# Interface mutations in a minibinder against a DUF4406 domain-containing protein

The target was a DUF4406 domain-containing protein.

Target sequence: MIKTIYVAGPMSGHKNLNWPRFDSISDHLKLEGWNVINPAELDREAGVDSERRLDIYDYTACALRDVEALLKCDAIYLMEGWQHSKGACWERALAKHHNIRRFYEIPRPGDI

Starting binder sequence: SRAEKELREMRKKIKDNPDLMKVYKKIVKLYDKAINKSISDKDLAKEIFIIYDELYDLRKKYFKQKDDEKLDLVEEVMAFYLKLLLELKRMQ

Folding the sequences together gives this model.
């Protein structure tokens, strides 16, 4: 059965919400045989403008959508810089306490 | 309710951590406002992010202190909070 992986990493504060990096990682994971949940793609499908700041109501809705998607995944892929992303730190905390396997783009000591 | 039982169980785990108890009390107040429909959706979103930022700040604090026990505990509260928010969403 094909496994599903969620891509987590820094978005806010980056040019184009860092969507090109999410897309590149997603393509690589697809070539490795994963079904990929890519939040950048989910944002585009929802009509999110990468050059416009979301208000707090819309941002909350996107965050909860992403949490719901992550809970259906077998794994989370943590991009370089995830430690400095609020969203990624929250998603990693959720994965840790819900038996979702964690992969790290750049593994560091203590990353388990 | 299931959510109320889960809130009581979380309290038992964190009762000796004043930082987390302060945030927990905010979580309880937010839960009560949401189930009683005594808060607008816009104001609810603002309160959600206040708690979101406070838990993240505590996580950063415990990570810098290299306090693995408190770090694991705050991450458990973070995971619990996200689950609680999804339960609240389903009730609407």
């Amino acid at each position: 059965m094909i496994k599903t992986i969620y891509v987590a990493g820094p978005m806010s504060g980056h040019k184009n919400l860092n969507w090109p990096r999410f897309d590149s990682i997603s393509d690589h994971l697809k070539l490795e045989g994963w079904n990929v949940i890519n939040p950048a793609e989910l944002d585009r499908e929802a009509g999110v403008d990468s050059e416009r700041r979301l208000d707090i109501y819309d941002y909350t809705a996107c965050a909860l959508r992403d949490v719901e998607a992550l809970l259906k995944c077998d794994a989370i892929y943590l991009m370089e810089g995830w430690q400095h992303s609020k969203g990624a730190c929250w998603e990693r905390a959720l994965a840790k306490h819900h038996n979702i396997r964690r992969f790290y783009e750049i593994p560091r000591p203590g990353d388990i | 309710s299931r959510a109320e039982k889960e809130l009581r169980e979380m309290r038992k785990k964190i009762k000796d951590n004043p930082d987390l108890m302060k945030v927990y009390k905010k979580i309880v107040k937010l839960y009560d406002k949401a189930i009683n429909k005594s808060i607008s959706d816009k104001d609810l979103a603002k309160e959600i992010f206040i708690i979101y930022d406070e838990l993240y700040d505590l996580r950063k604090k415990y990570f810098k202190q290299k306090d693995d026990e408190k770090l694991d505990l705050v991450e458990e509260v973070m995971a619990f909070y996200l689950k609680l928010l999804l339960e609240l969403k389903r009730m609407q």

All structures and binding effects described here were predicted computationally, and none was measured.

## Step 1: p.Tyr52Lys, p.Arg59Tyr and p.Glu69Lys

On binder helix 3, Tyr52 lay against target Lys86 and Trp90, and Arg59 touched target Cys89 near the similarly charged Arg92. Glu69, on binder helix 4, had no stable contact.

Predicted affinity increased, and this variant became the parent sequence. Binder Lys52 retained Trp90, Tyr59 retained Cys89, and Lys69 stayed free. Relief of repulsion from Arg92 was a plausible cause, although no mutation was tested alone.

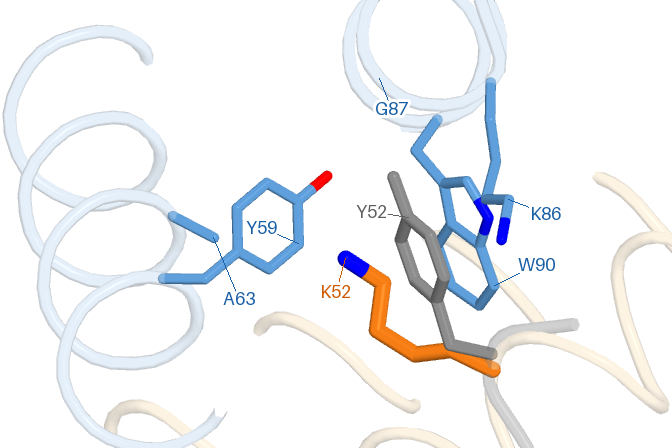
Binder p.Tyr52Lys near target Lys86 and Trp90, with the old side chain gray, the new one orange and target residues blue. Only one of the repeated predictions is pictured each time, with dashes for its possible hydrogen bonds; some don't hold up in repeat predictions, and the text doesn't count them.

## Step 2: p.Glu75Pro, p.Glu76Val and p.Leu82Lys

On binder helix 4, Glu75 formed salt bridges with target Arg92 and Lys96, Glu76 touched target His97, and Leu82 nestled among target Val67, Trp90 and Leu94.

The variant scored far below the parent sequence and was discarded. It could not be placed reliably on the target. Proline probably disturbed the helix while removing the salt bridges, and lysine brought charge to a hydrophobic patch.

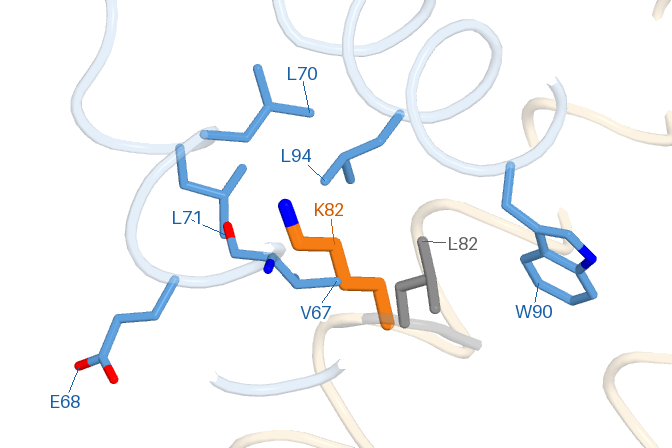
Binder p.Leu82Lys, overlaid on the parent pose, near target Val67, Trp90 and Leu94.

## Step 3: p.Asp72Glu, p.Glu75Arg and p.Leu86Phe

Binder Asp72 and Glu75 both paired with target Lys96, the latter also with Arg92. Farther along helix 4, Leu86 touched target Glu68.

Predicted binding was much weaker, and the mutations were dropped. No dependable complex emerged, but an arginine facing two basic target residues would be expected to turn attraction into repulsion.

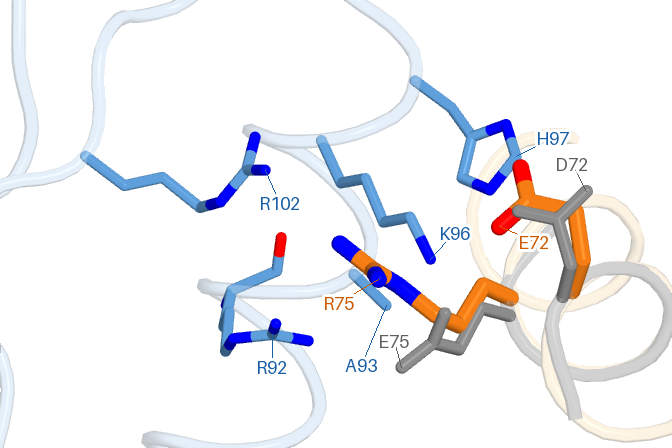
Binder p.Glu75Arg and p.Asp72Glu, overlaid on the parent pose, near target Arg92 and Lys96.

## Step 4: p.Asp41Glu, p.Lys46Pro and p.Tyr59His

Along binder helix 3, Asp41 met target Tyr57, Lys46 grazed target Ile56, and Tyr59 rested on target Cys89.

Predicted affinity was essentially unchanged, so the parent sequence stood. Binder His59 lost Cys89 and Glu41 only brushed target Leu64, while binder Pro46 and Lys42 reached Tyr57. These gains and losses may have cancelled.

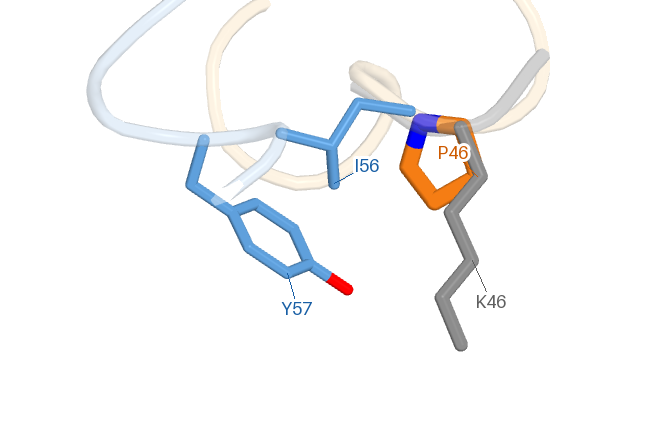
Binder p.Lys46Pro beside target Ile56 and Tyr57.

## Step 5: p.Phe49Leu, p.Ala79Glu and p.Leu86Ile

Phe49, on binder helix 3, covered target Ile56 and Tyr59. On helix 4, Ala79 touched target Leu94 and Leu86 touched target Glu68.

This variant was a far poorer predicted binder and was rejected. Leu49 and Ile86 kept those partners, and Glu79 added a hydrogen bond to target His98, but binder Leu82 lost Leu94. The larger, charged glutamate may have disrupted the neighboring hydrophobic packing.

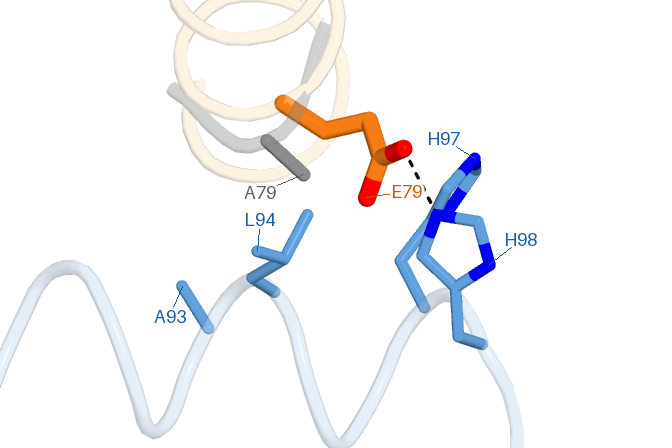
Binder p.Ala79Glu among target Leu94, His97 and His98.

## Step 6: p.Leu82Arg, p.Lys83Asn and p.Leu86Phe

Binder Leu82 occupied the target's Val67, Trp90 and Leu94 patch, while its neighbors Lys83 and Leu86 respectively hydrogen-bonded to target His98 and touched target Glu68.

Predicted affinity decreased sharply, and the parent sequence was retained. The binding arrangement was uncertain. As in step 2, the cost of burying a positive charge at position 82 offered a likely explanation.

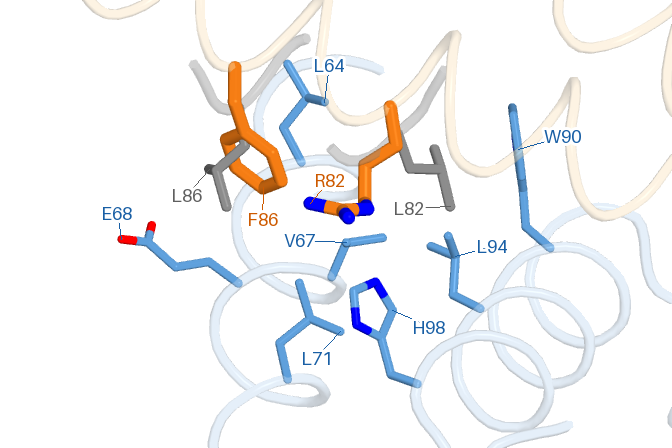
Binder p.Leu82Arg and p.Leu86Phe near target Val67, Glu68, Trp90 and Leu94.

## Step 7: p.Leu82Ile, p.Lys83Ala and p.Leu86Thr

The same three binder residues, facing the target's hydrophobic patch, His98 and Glu68, were replaced with uncharged side chains.

The combination was predicted to be very harmful and was not kept. Ile82 preserved its partners, but Ala83 lost His98, Thr86 scarcely reached Glu68, and binder Arg90 lost its salt bridge to Glu68. Isoleucine and threonine, both beta-branched, may also have suited the helix less well.

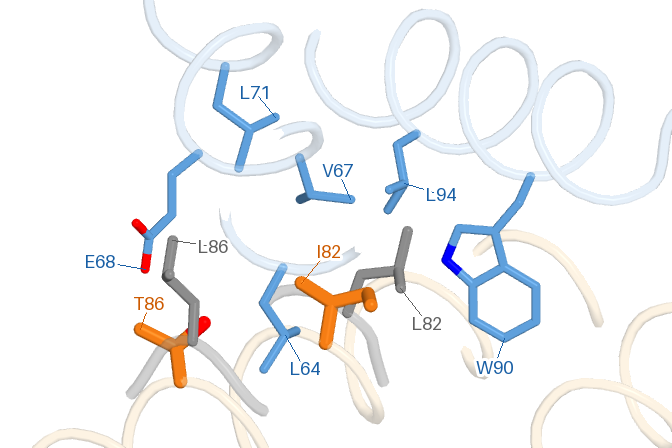
Binder p.Leu82Ile and p.Leu86Thr facing target Val67, Glu68, Trp90 and Leu94.

## Step 8: p.Glu76Ala, p.Leu82Phe and p.Lys89Tyr

On binder helix 4, Glu76 leaned on target His97, Leu82 on the hydrophobic patch, and Lys89 on target Leu64.

Much weaker predicted binding ruled this variant out. Tyr89 kept Leu64, but Ala76 only skimmed His97, Phe82 lost target Leu94, and the hydrogen bond to target His98 disappeared. Shape, as well as hydrophobicity, seemed to matter at position 82.

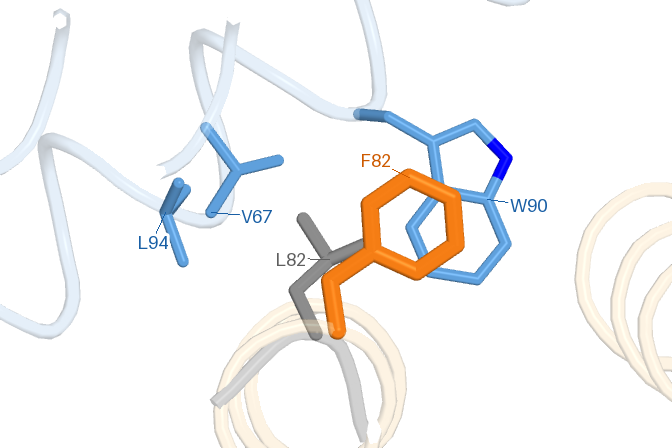
Binder p.Leu82Phe beside target Val67, Trp90 and Leu94.

## Step 9: p.Ser38Glu, p.Lys52Phe and p.Asp72Asn

Ser38, in a binder loop, had no lasting contact. Binder Lys52 lay on target Trp90, and binder Asp72 paired with target Lys96.

The variant scored far below the parent sequence and was set aside. Glu38 remained free and Phe52 kept Trp90, but Asn72 offered Lys96 only a hydrogen bond, and binder Glu76 and Lys83 lost target His97 and His98. Removing the charge pair may have loosened helix 4.

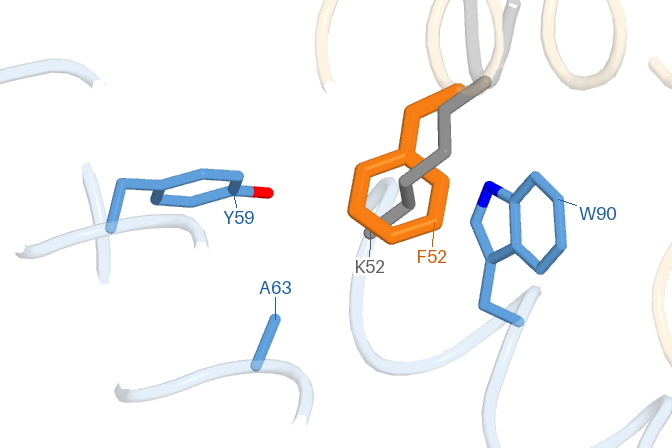
Binder p.Lys52Phe near target Tyr59, Ala63 and Trp90.

## Step 10: p.Tyr56Arg, p.Tyr59Phe and p.Glu76Asp

Tyr56, on binder helix 3, spanned target Lys86 and Cys89. Binder Tyr59 also touched Cys89, and binder Glu76 touched target His97.

A large decrease in predicted affinity left the parent sequence in place. Phe59 kept Cys89, Arg56 lost it, and Asp76 hardly reached His97. The salt bridge from binder Asp53 to Lys86 also vanished, perhaps because arginine placed a competing positive charge beside it.

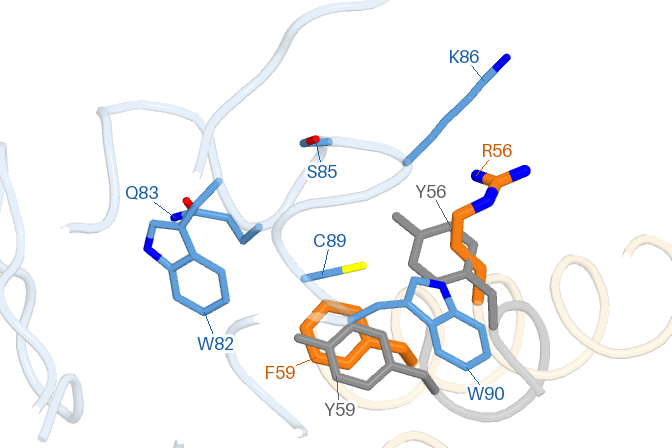
Binder p.Tyr56Arg and p.Tyr59Phe near target Gln83, Lys86 and Cys89.

## Step 11: p.Leu55Trp, p.Lys83Trp and p.Lys89His

Leu55, on binder helix 3, touched target Trp90. On helix 4, Lys83 hydrogen-bonded to target His98 and Lys89 met target Leu64.

Predicted binding was far weaker, and none of the mutations was kept. Trp55 added target Cys89 and Ala93, but Trp83 and His89 made no stable contact, and binder Arg90 lost target Glu68. Losses along helix 4 apparently outweighed the extra packing.

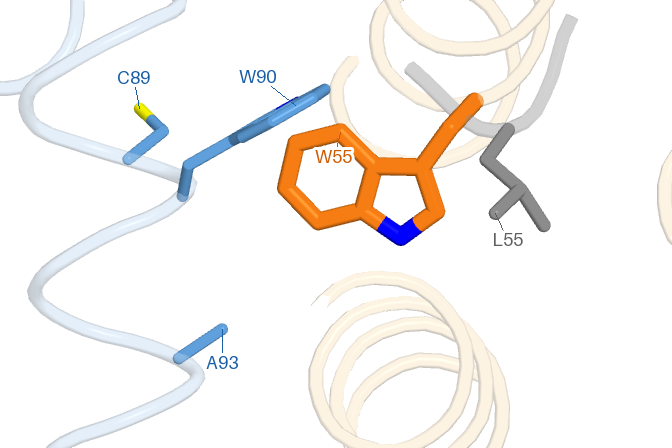
Binder p.Leu55Trp against target Cys89, Trp90 and Ala93.

## Step 12: p.Leu55Phe, p.Tyr56Ser and p.Tyr59Phe

These three residues of binder helix 3 together covered target Lys86, Cys89 and Trp90.

Their replacement gave a much poorer predicted binder, which was discarded. Neither phenylalanine held a steady contact, and Ser56 kept only Lys86. Reduced packing around Cys89 and Trp90 was the probable cause.

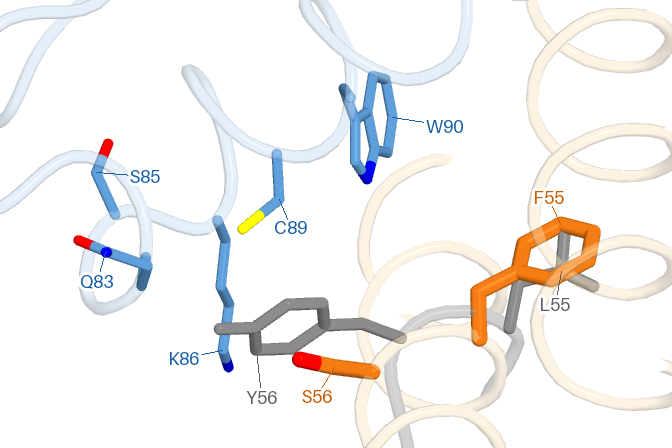
Binder p.Tyr56Ser and p.Leu55Phe near target Lys86, Cys89 and Trp90.

## Step 13: p.Ala45Val, p.Phe49Met and p.Asp53Asn

On binder helix 3, Ala45 only grazed target Ile56, Tyr57 and Thr60. Binder Phe49 touched target Ile56 and Tyr59, and binder Asp53 formed a salt bridge with target Lys86.

Predicted binding was stronger, and this variant became the new parent sequence. Val45 packed against the residues alanine had grazed, Met49 kept target Tyr59, and Asn53 hydrogen-bonded to Lys86. Better filling of the space at position 45 may have helped, although the three effects were not separated.

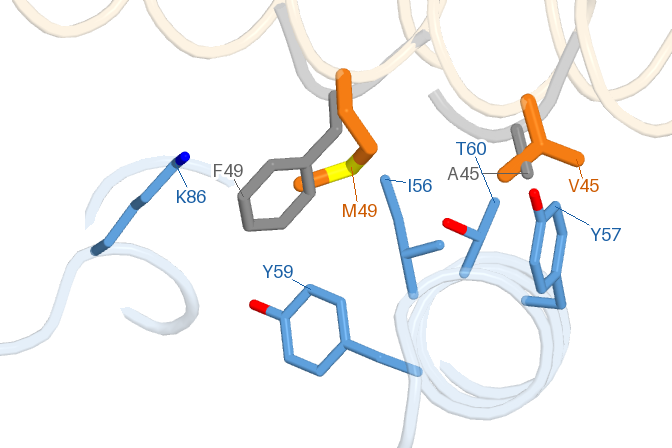
Binder p.Phe49Met and p.Ala45Val beside target Ile56, Tyr57, Tyr59 and Thr60.

## Step 14: p.Val45Asn, p.Glu75His and p.Met78Leu

Binder Val45 sat against target Ile56, Tyr57 and Thr60. On helix 4, Glu75 bridged target Arg92 and Lys96, and Met78 touched target Trp90 and Ala93.

Predicted affinity decreased steeply, and the variant was rejected. Without a reliable complex, the cause could only be inferred: histidine lacked the negative charge for the salt bridges, and asparagine made a packing position polar.

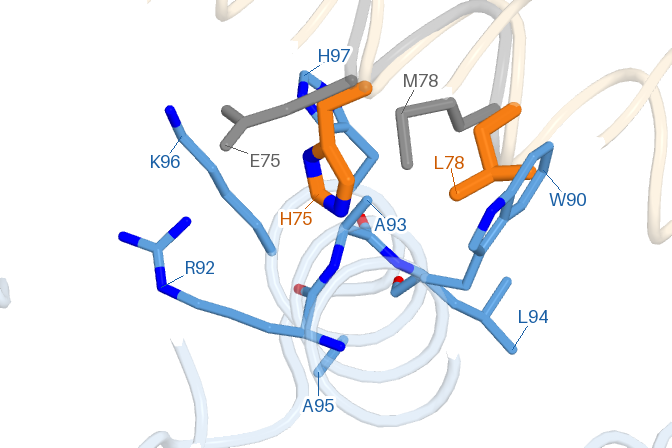
Binder p.Glu75His and p.Met78Leu, overlaid on the parent pose, near target Trp90, Arg92 and Lys96.

## Step 15: p.Tyr56Met, p.Glu75His and p.Arg90Lys

Binder Tyr56 rested on target Lys86 and Cys89. Binder Glu75 paired with target Arg92 and Lys96, and binder Arg90 with target Glu68.

The variant scored far below the parent sequence and was dropped. Its placement was unresolved, as for every variant lacking Glu75, which suggested that this acid anchored the interface.

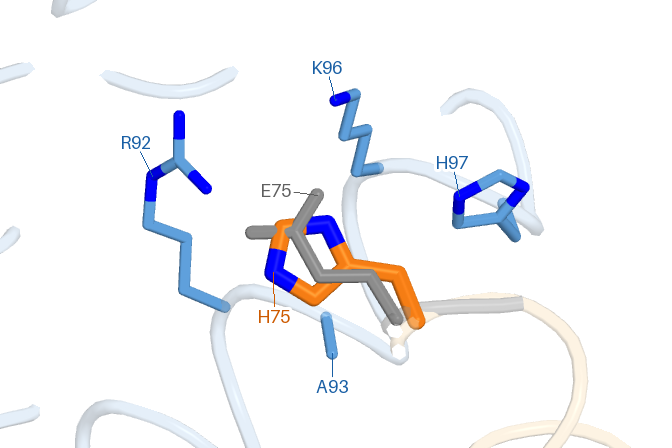
Binder p.Glu75His, overlaid on the parent pose, near target Arg92 and Lys96.

## Step 16: p.Val45Ile, p.Lys52Tyr and p.Leu85Val

Binder Val45 contacted target Ile56, Tyr57 and Thr60, and binder Lys52 contacted target Trp90. Leu85, on binder helix 4, met target Leu64.

Together the mutations were predicted to be harmless but offered no clear gain, and were not adopted. Ile45 lost Ile56, Tyr52 added target Lys86, and Val85 kept Leu64. The tolerated return of tyrosine hinted that Lys52 had not been essential in step 1.

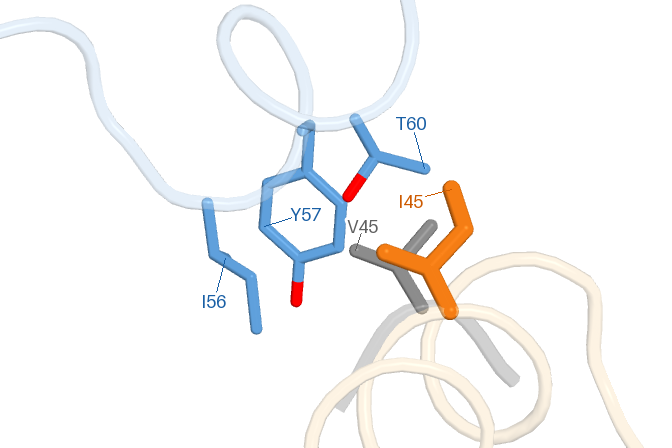
Binder p.Val45Ile beside target Ile56, Tyr57 and Thr60.

## Step 17: p.Asp41His, p.Leu85Val and p.Glu87Tyr

In this parent sequence, Asp41 on helix 3 and Glu87 on helix 4 had no persistent contacts, while Leu85 touched target Leu64.

Predicted affinity stayed about level, and the parent sequence was retained. His41 and Tyr87 remained unengaged, and Val85 kept Leu64. Binder Lys89 lost its salt bridge to target Glu68, as in step 16, so that pairing appeared dispensable.

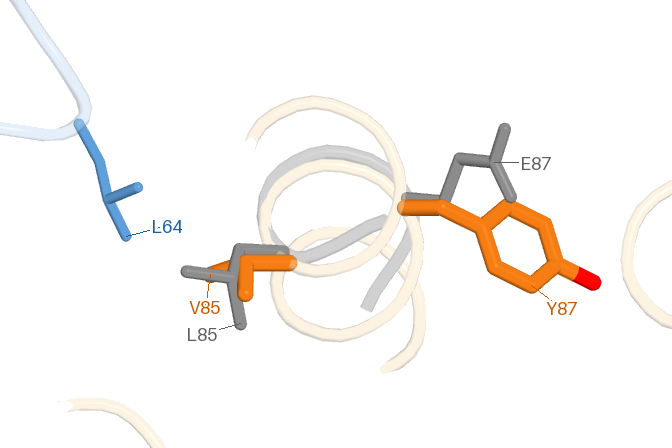
Binder p.Leu85Val and p.Glu87Tyr with target Leu64.

## The final design and what the predictions favored

The best design combined p.Tyr52Lys, p.Arg59Tyr and p.Glu69Lys with p.Ala45Val, p.Phe49Met and p.Asp53Asn, and was a better predicted binder than the starting sequence.

Final binder sequence: SRAEKELREMRKKIKDNPDLMKVYKKIVKLYDKAINKSISDKDLVKEIMIIKNELYDLYKKYFKQKDDKKLDLVEEVMAFYLKLLLELKRMQ

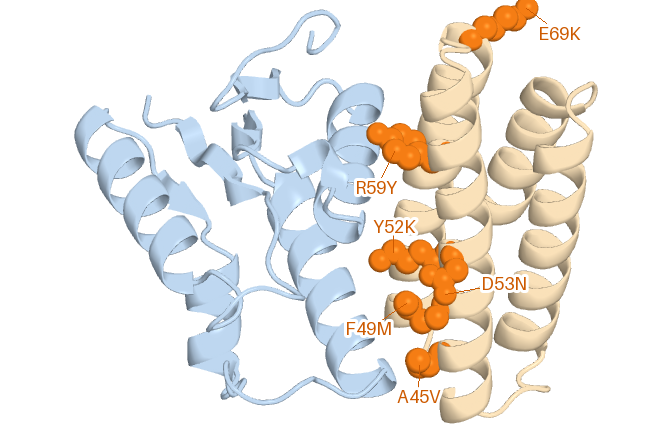
The final complex, with the target pale blue, the binder pale orange and side chains that differ from the start as orange spheres.

Because mutations always came in groups, preferences at single positions remained inferences. The predictions favored a hydrophobic center on binder helices 3 and 4, with Leu55, Met78, Tyr81 and Leu82 around target Trp90. Leucine suited position 82 best, since variants with charged, aromatic or beta-branched replacements all scored far lower. Around this center they favored complementary charges: binder Asp72 and especially Glu75 facing the target's Arg92 and Lys96 patch, and binder Arg90 facing target Glu68.

On binder helix 3, the predictions favored valine or isoleucine at 45, tyrosine at 56, and tyrosine or histidine at 59. Binder positions 41, 85 and 87 tolerated the replacements tried. The predictions argued against positive charge at binder positions 56, 59, 75 and 82, glutamate in place of the small Ala79, and replacing Glu76, Lys83 or Leu86, which were changed only in much poorer predicted binders.